# Side-chain choices for a minibinder against WhiB

The starting design was a 63-residue minibinder that rested two helices and their connecting loop against WhiB, a transcriptional regulator from Streptomyces.

Starting binder: SRDMKIRRVMREILKFIRKQLPYEDEHELYAKAFSFVVKNPKKLSEKELIKRAKKLLIEFVNQ

WhiB target: MENWRMHAACREEDPDLFFPIGSTGPALVQTEEAKAVCRTCPVQAACLEWALENGQDSGVWGGLSENERRALKRRNRRRAEARGGGAA

Backbone model:
């Protein structure tokens, strides 16, 4: 999808929703609300891929929190290293 | 409070993004400013945070 941003469900929401402050109870609830919006998004996969490629450190992107994206990047790196270096 | 300060600052920055910056990804600009504001390593005032965030975004858009 060439211009996936125009189809993003988050365009209809207050941007604050996707940028929780802290890691306490209210922030966790806000994170789940943001994820729920992302789950309805027709371009969720494109959004996540872009966020991973462009190093977005803050906020909920493509249905994943910043911690979840960080963990996913580490897993992908380990899988790539195992295929390229260790598995042979 | 700190959280309310951050929210006030971000609302002003969002107004600037929408009014002044010709950039298609408002969400990306918001994210960049948010990261700067929440760190606040020099404990800047609201006014100074807004000023510096605007400069940061202008430089980013023009690169």
């Amino acid at each position: 999808m060439e211009n996936w941003r125009m189809h993003a469900a988050c365009r209809e929401e207050d941007p604050d929703l996707f940028f929780p402050i802290g890691s306490t109870g209210p922030a966790l609830v806000q994170t789940e609300e943001a994820k729920a919006v992302c789950r309805t998004c027709p371009v969720q996969a494109a959004c996540l891929e872009w966020a991973l490629e462009n190093g977005q450190d803050s906020g909920v992107w493509g249905g994943l929190s910043e911690n979840e994206r960080r963990a996913l990047k580490r897993r992908n790196r380990r899988r790539a290293e195992a295929r390229g270096g260790g598995a042979a | 409070s700190r959280d309310m300060k951050i929210r006030r600052v971000m609302r002003e920055i969002l107004k600037f993004i929408r009014k002044q910056l010709p950039y298609e990804d408002e969400h990306e600009l918001y994210a960049k400013a948010f990261s700067f504001v929440v760190k606040n390593p020099k404990k800047l005032s609201e006014k100074e945070l807004i000023k510096r965030a605007k400069k940061l975004l202008i430089e980013f858009v023009n690169q």

The binder's first helix lay along target Asp14, Pro15, Asp16 and Ile21. Its loop reached target Arg5, and its second helix covered an aromatic patch formed by target Phe18, Phe19, Trp50 and Trp61. Nothing here was measured: the structures were computed, and every effect on binding was a prediction drawn from the modelled interface. Each variant was made from, and compared with, the best design so far, called the reference.

## The connecting loop

The first variant put lysine in place of binder Arg2, which grazed target Ile21, and glutamate in place of Asp25, which formed a salt bridge with target Arg5. Predicted affinity was essentially unchanged, and the starting design remained the reference. Neither new residue kept a stable contact, suggesting that this salt bridge contributed little.

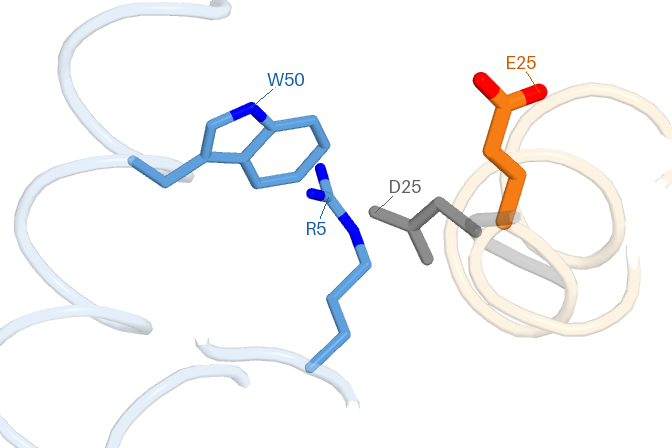
Glutamate in place of binder Asp25, with the old side chain in gray, the new one in orange, and target Arg5 and Trp50 in blue. Throughout, dashed lines are the polar contacts of just the one model drawn; only those that persist from model to model count as bonds in the text.

Next came phenylalanine in place of the same Asp25, together with glycine in place of Ala31, which had rested on target Phe19. This variant ranked better and became the reference. Phe25 spread across target Trp4, Arg5, Ala8, Cys10 and Arg11, while Gly31 only brushed the surface. Salt bridges also appeared from binder Glu28 to target Arg5 and from binder Lys39 to target Asp57. Burial of the ring plausibly helped, although neither mutation was tested alone.

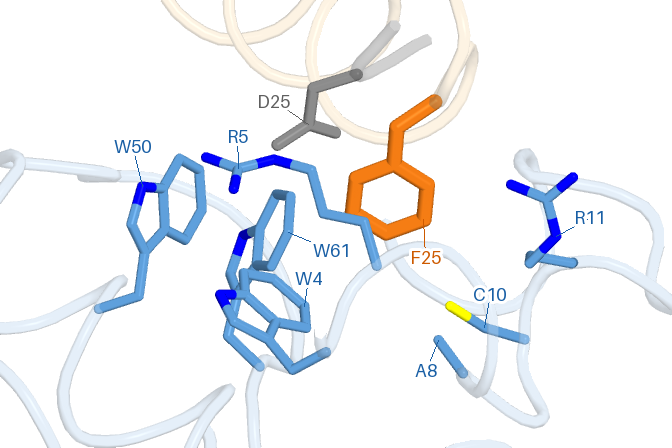
Phenylalanine in place of binder Asp25, near target Trp4, Arg5, Ala8, Cys10 and Arg11.

## Around target Pro15, Asp16 and Phe19

Glutamate in place of binder Arg11 was paired with arginine in place of Tyr30. The original arginine had bridged to target Asp16, while the tyrosine hydrogen-bonded to that aspartate and lay against target Pro15 and Phe19. Predicted affinity decreased sharply. Arg30 made its own salt bridge to Asp16, but Glu11 found no lasting partner and binder Arg7 lost its polar contacts. Introducing a carboxylate near an acidic patch may have contributed, as may losing the ring.

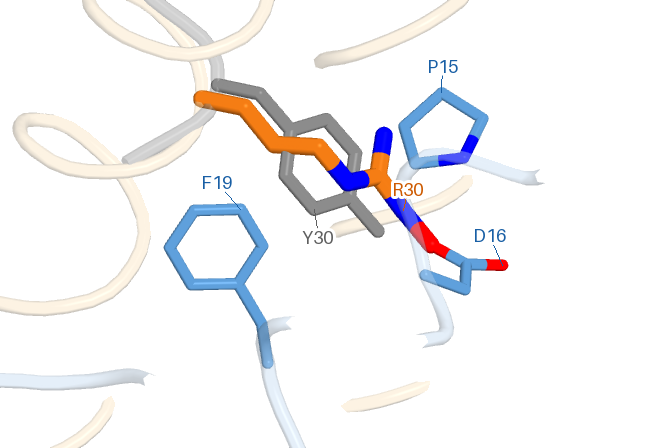
Arginine in place of binder Tyr30, beside target Pro15, Asp16 and Phe19.

Another variant had methionine in place of that Tyr30 and tyrosine in place of Arg7. Arg7 had touched target Ile21, paired with target Asp16 and hydrogen-bonded to the backbone of target Phe19. The modelled interface deteriorated. Met30 still covered target Pro15 and Phe19, but Tyr7 made only glancing contacts. Both positions had given up polar bonds, a possible source of the loss.

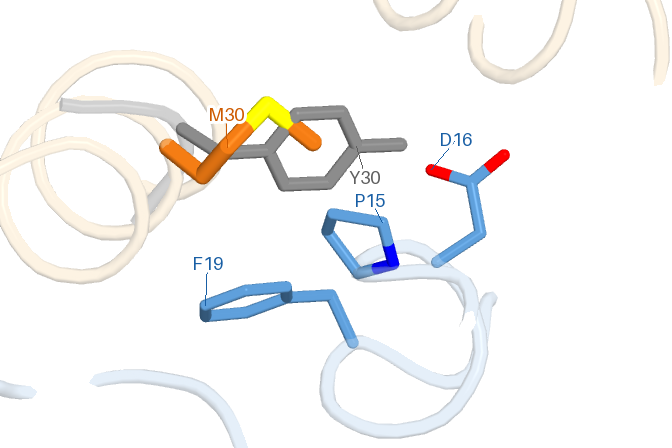
Methionine in place of binder Tyr30, with target Pro15, Asp16 and Phe19.

With glutamate in place of Arg7 and methionine in place of Phe25, the ring lying by target Trp4 and Cys10, the design ranked worse. Glu7 retained only the contact with target Ile21, and Met25 held no consistent contact. A flexible chain was probably a poor substitute for the flat ring, though the charge reversal could also have mattered.

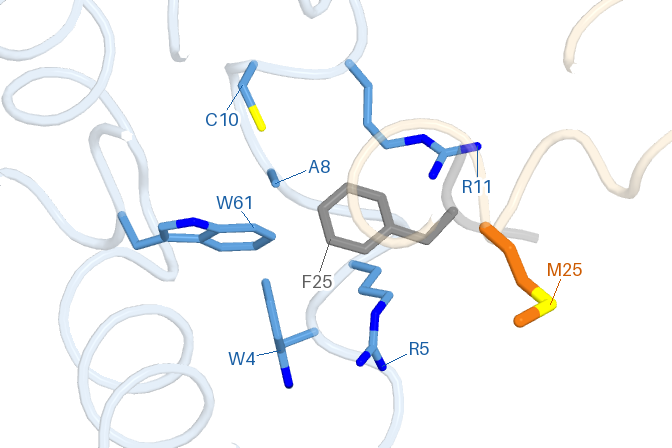
Methionine in place of binder Phe25, shown with target Trp4, Arg5, Cys10 and Arg11.

Lysine in place of Arg7 was then combined with glutamate in place of Ser35, a hydrogen-bond partner of target Ser58. Predicted affinity decreased. Lys7 reached target Ile21 without reproducing arginine's polar bonds. Glu35 hydrogen-bonded to the backbone of target Asp57 and Ser58, but its charge sat close to that of Asp57, so repulsion may have offset the new bonds.

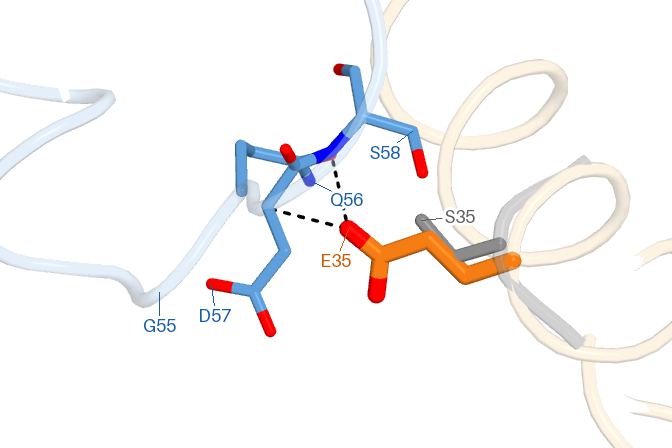
Glutamate in place of binder Ser35, by target Gln56, Asp57 and Ser58.

A single mutation put valine in place of binder Leu14, which leaned on target Pro15. The ranking hardly moved, and leucine was kept. The shorter valine only skimmed the proline, and in the loop, binder Tyr23 gained contacts as Phe25 lost some. Either close packing on Pro15 mattered little here or the other shifts compensated.

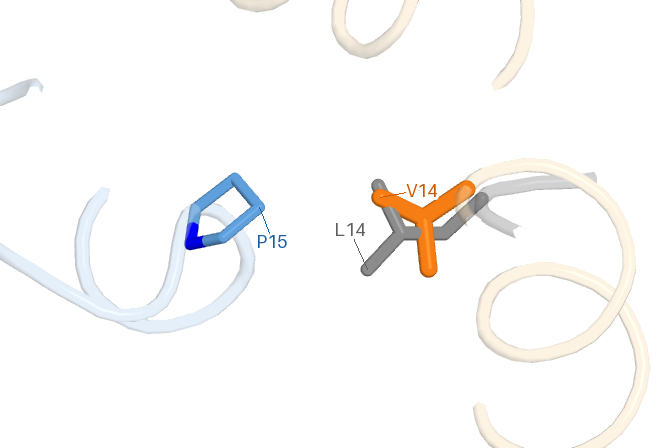
Valine in place of binder Leu14, opposite target Pro15.

## The second helix and the aromatic patch

Aspartate went in place of binder Glu28, which paired with target Arg5 and touched target Trp50. Alongside it came tyrosine in place of Phe34, which sat against target Phe19, Ile21 and Ser58. Predicted affinity stayed about level, leaving the reference unchanged. Asp28 preserved the salt bridge, and Tyr34 hydrogen-bonded to the backbone of target Pro20. Binder Arg7 and Arg11 lost their bridges to target Asp16 while binder Arg18 gained one to target Asp14, so gains and losses may have cancelled.

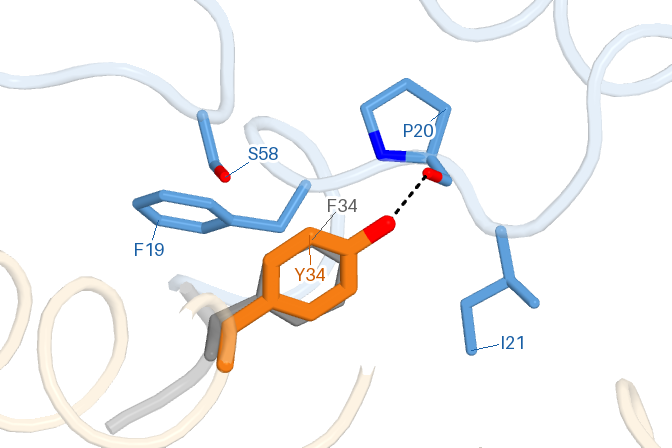
Tyrosine in place of binder Phe34, among target Phe19, Pro20, Ile21 and Ser58.

Lysine in place of Glu28, the partner of target Arg5, was tested alone and ranked worse. It still touched target Trp50, but the salt bridge was gone, as was the one between binder Lys39 and target Asp57. This pointed to a preference for negative charge at position 28.

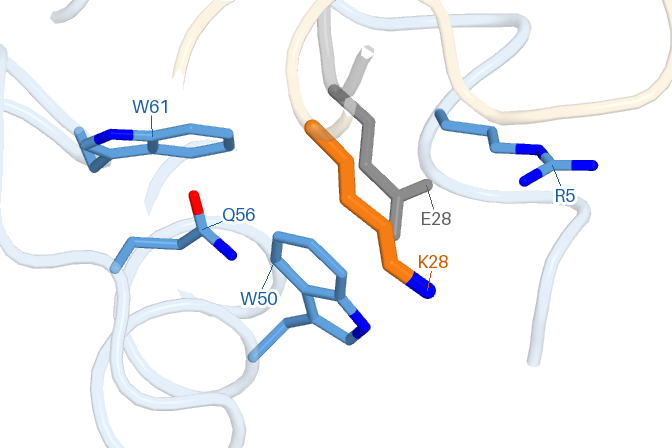
Lysine in place of binder Glu28, near target Arg5 and Trp50.

The same Glu28 and Phe34 sites then received tyrosine in place of the glutamate and tryptophan in place of the phenylalanine. The modelled interface deteriorated badly. Tyr28 lay on target Trp50 but could not form a salt bridge with Arg5, and Trp34 kept target Phe19 and Ile21 while losing Ser58. The missing charge, the extra bulk or both could have been responsible.

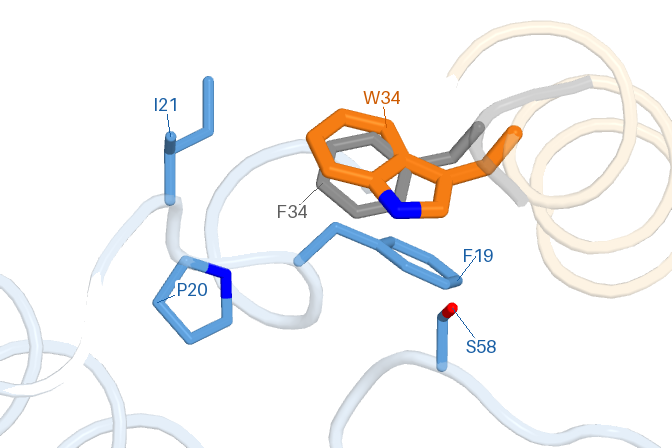
Tryptophan in place of binder Phe34, with target Phe19, Ile21 and Ser58.

Tryptophan in place of Phe25, which reached from target Trp4 to Arg11, came with tyrosine in place of Gly31, which lightly touched target Phe19 and Gln56. A large decrease in predicted affinity followed. Both new rings contacted target Trp61, while binder His27 lost that contact, Glu28 lost its salt bridge and Ser35 its hydrogen bond. The larger rings seemed to have gained their packing at their neighbours' expense.

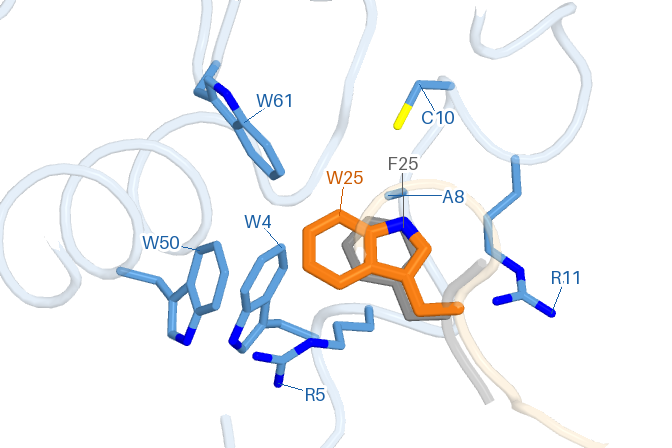
Tryptophan in place of binder Phe25, beside target Trp4, Arg5, Trp50 and Trp61.

The next variant carried lysine in place of Arg2 and alanine in place of Glu26, residues that had grazed target Ile21 and Pro15, respectively. It ranked worse. Lys2 had no stable partner, and Ala26 still brushed the proline. Binder Arg7 and Arg11 lost their bridges to target Asp16, but that had happened before without a net penalty, so the contacts offered no clear explanation.

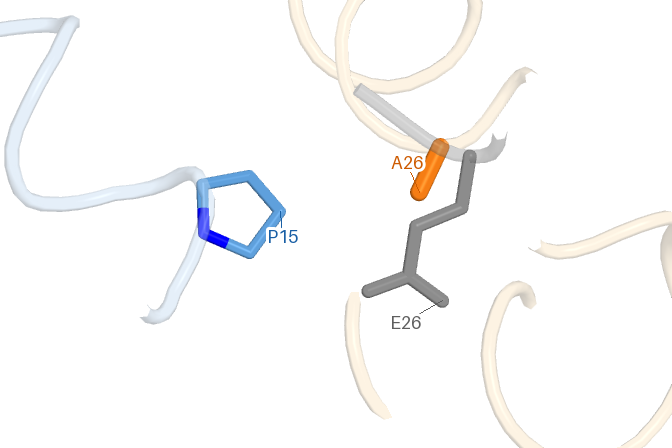
Alanine in place of binder Glu26, next to target Pro15.

Aspartate in place of Glu26, at the edge of target Pro15, was combined with lysine in place of Glu28, the acid paired with target Arg5. Predicted affinity decreased steeply. Asp26 had no persistent contact, and Lys28 sat close to the positive charge of Arg5. Repulsion was a likely factor, and the shorter residue at position 26 may have added to the cost seen with Lys28 alone.

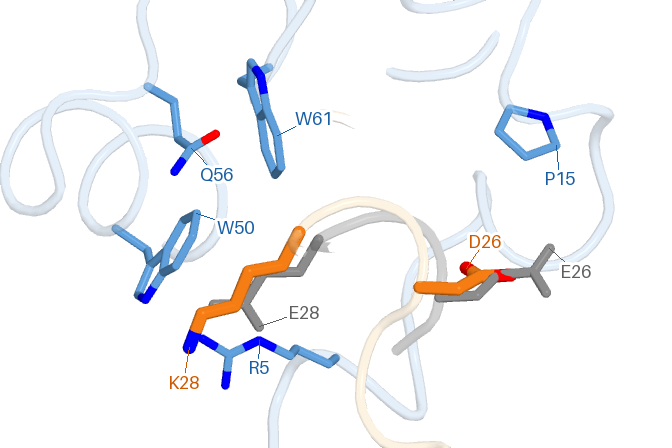
Lysine in place of binder Glu28 and aspartate in place of Glu26, with target Arg5, Pro15 and Trp50.

Two earlier mutations were brought together: lysine in place of Arg2, near target Ile21, and tyrosine in place of Phe34, on target Phe19, Ile21 and Ser58. The result ranked worse. Tyr34 again bonded to the backbone of target Pro20 and let go of Ile21, while Lys2 stayed unengaged and binder Arg7 lost its polar bonds. Each mutation had appeared in a neutral pair, so the cause was uncertain, but an added hydrogen bond did not ensure a gain.

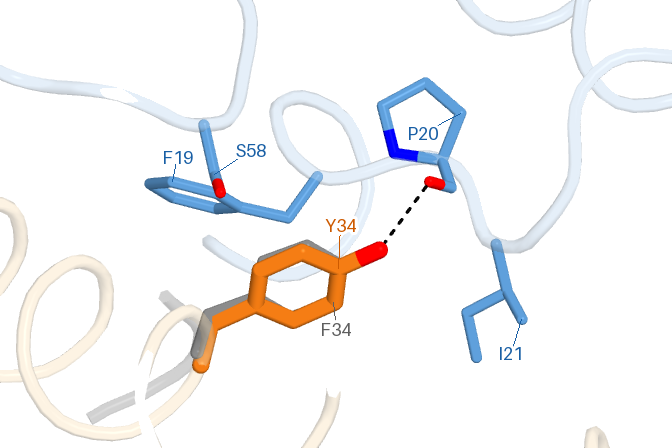
Tyrosine in place of binder Phe34, alongside target Phe19, Pro20, Ile21 and Ser58.

Lysine in place of binder His27 changed a residue nestled among target Cys10, Pro15, Phe18, Phe19 and Trp61. Predicted affinity increased greatly, and this variant became the reference. Lys27 kept most of that packing and added a hydrogen bond to the backbone of target Val60. Its methylene chain probably suited the aromatic surroundings while carrying the amino group far enough to reach a carbonyl. The gain came even though binder Arg7 lost its salt bridge and Phe25 some of its packing.

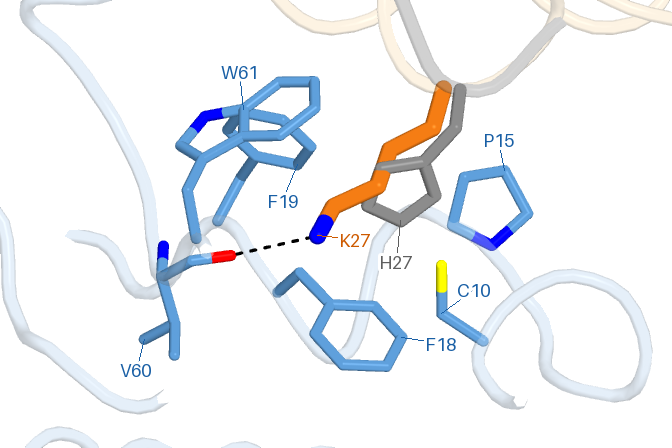
Lysine in place of binder His27, among target Cys10, Phe18, Phe19, Val60 and Trp61.

## The flanks, at target Ile21 and Arg11

Methionine went in place of both Arg7 and Phe34. Each had touched target Ile21, with the arginine also bonding to the backbone of target Phe19 and the phenylalanine resting against Phe19 and Ser58. The modelled interface deteriorated. The methionines kept the same packing partners, so the loss may have reflected the missing hydrogen bond or a poorer fit without the rigid ring.

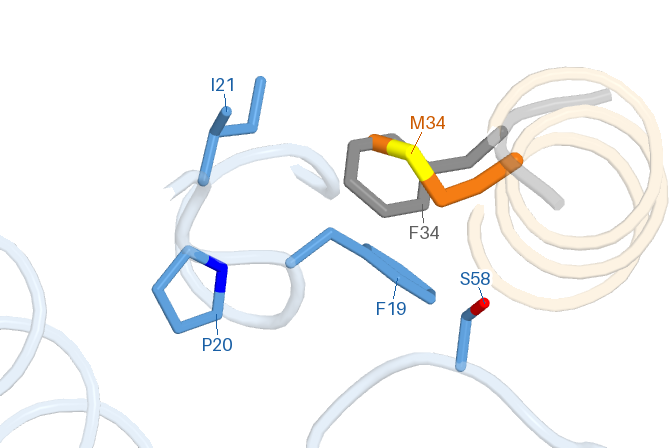
Methionine in place of binder Phe34, near target Phe19, Ile21 and Ser58.

In the loop, glycine in place of Tyr23 was paired with methionine in place of Glu24. Tyr23 had rested on target Arg11, while Glu24 touched target Arg5 and Met6 and bonded through its backbone to that same Arg11. This variant ranked better and was adopted as the reference. Both new residues merely grazed target Arg11, but binder Phe25 regained target Trp4 and Cys10, and binder Arg18 paired with target Asp14. Binder Arg7 lost its hydrogen bond to the target backbone. A more flexible loop may have let Phe25 settle, though the two mutations were never separated.

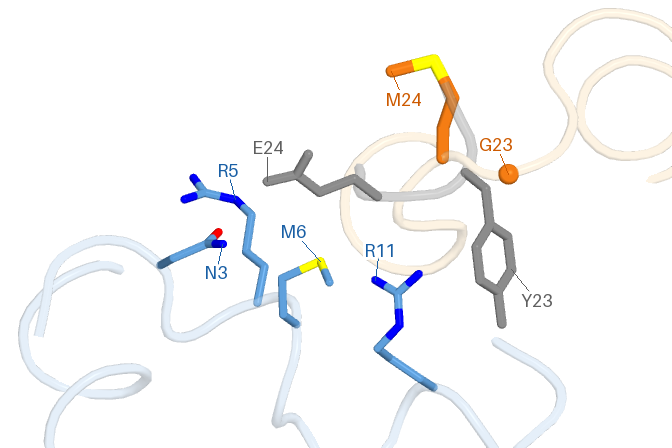
Methionine in place of binder Glu24 and glycine in place of Tyr23, with target Arg5, Met6 and Arg11.

## The whole interface

That last variant was the best overall, carrying Gly23, Met24, Phe25, Lys27 and Gly31. It ranked far better than the start, and its interface was predicted with confidence.

Final binder: SRDMKIRRVMREILKFIRKQLPGMFEKELYGKAFSFVVKNPKKLSEKELIKRAKKLLIEFVNQ

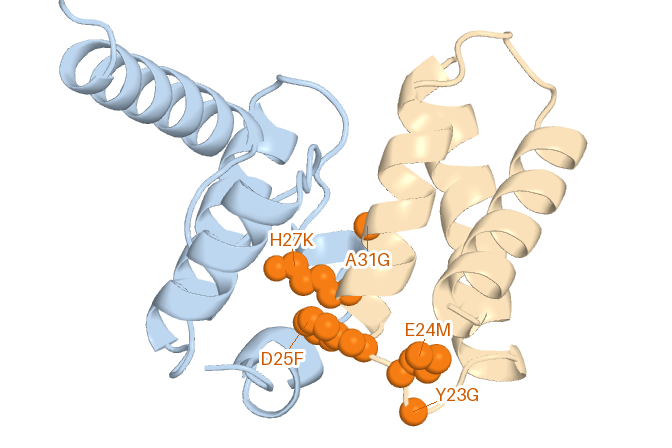
The final complex, with the target in pale blue, the binder in pale orange and the side chains that differ from the start as orange spheres.

The predictions favored a binder centred on the aromatic patch of WhiB. The clearest evidence supported lysine at binder position 27, packed among the rings and bonded to the backbone of target Val60, and an acid at position 28 facing target Arg5. Paired mutations suggested phenylalanine at 25 and 34, tyrosine at 30, a very small residue at 31 and perhaps a flexible loop just before 25. Around this core, the first helix covered target Pro15 and Ile21, binder Ser35 bonded to target Ser58, and binder Arg18 and Lys39 met target Asp14 and Asp57. Arg7 was worth keeping, since every variant that replaced it ranked worse, although each carried a second mutation and the best design lacked its polar bonds.

The predictions disfavored positive charge beside target Arg5. With less certainty, they also argued against acids facing target Asp16 or Asp57, methionine in place of the rings at binder positions 25, 30 and 34, and bulkier aromatics at 25, 28, 31 and 34.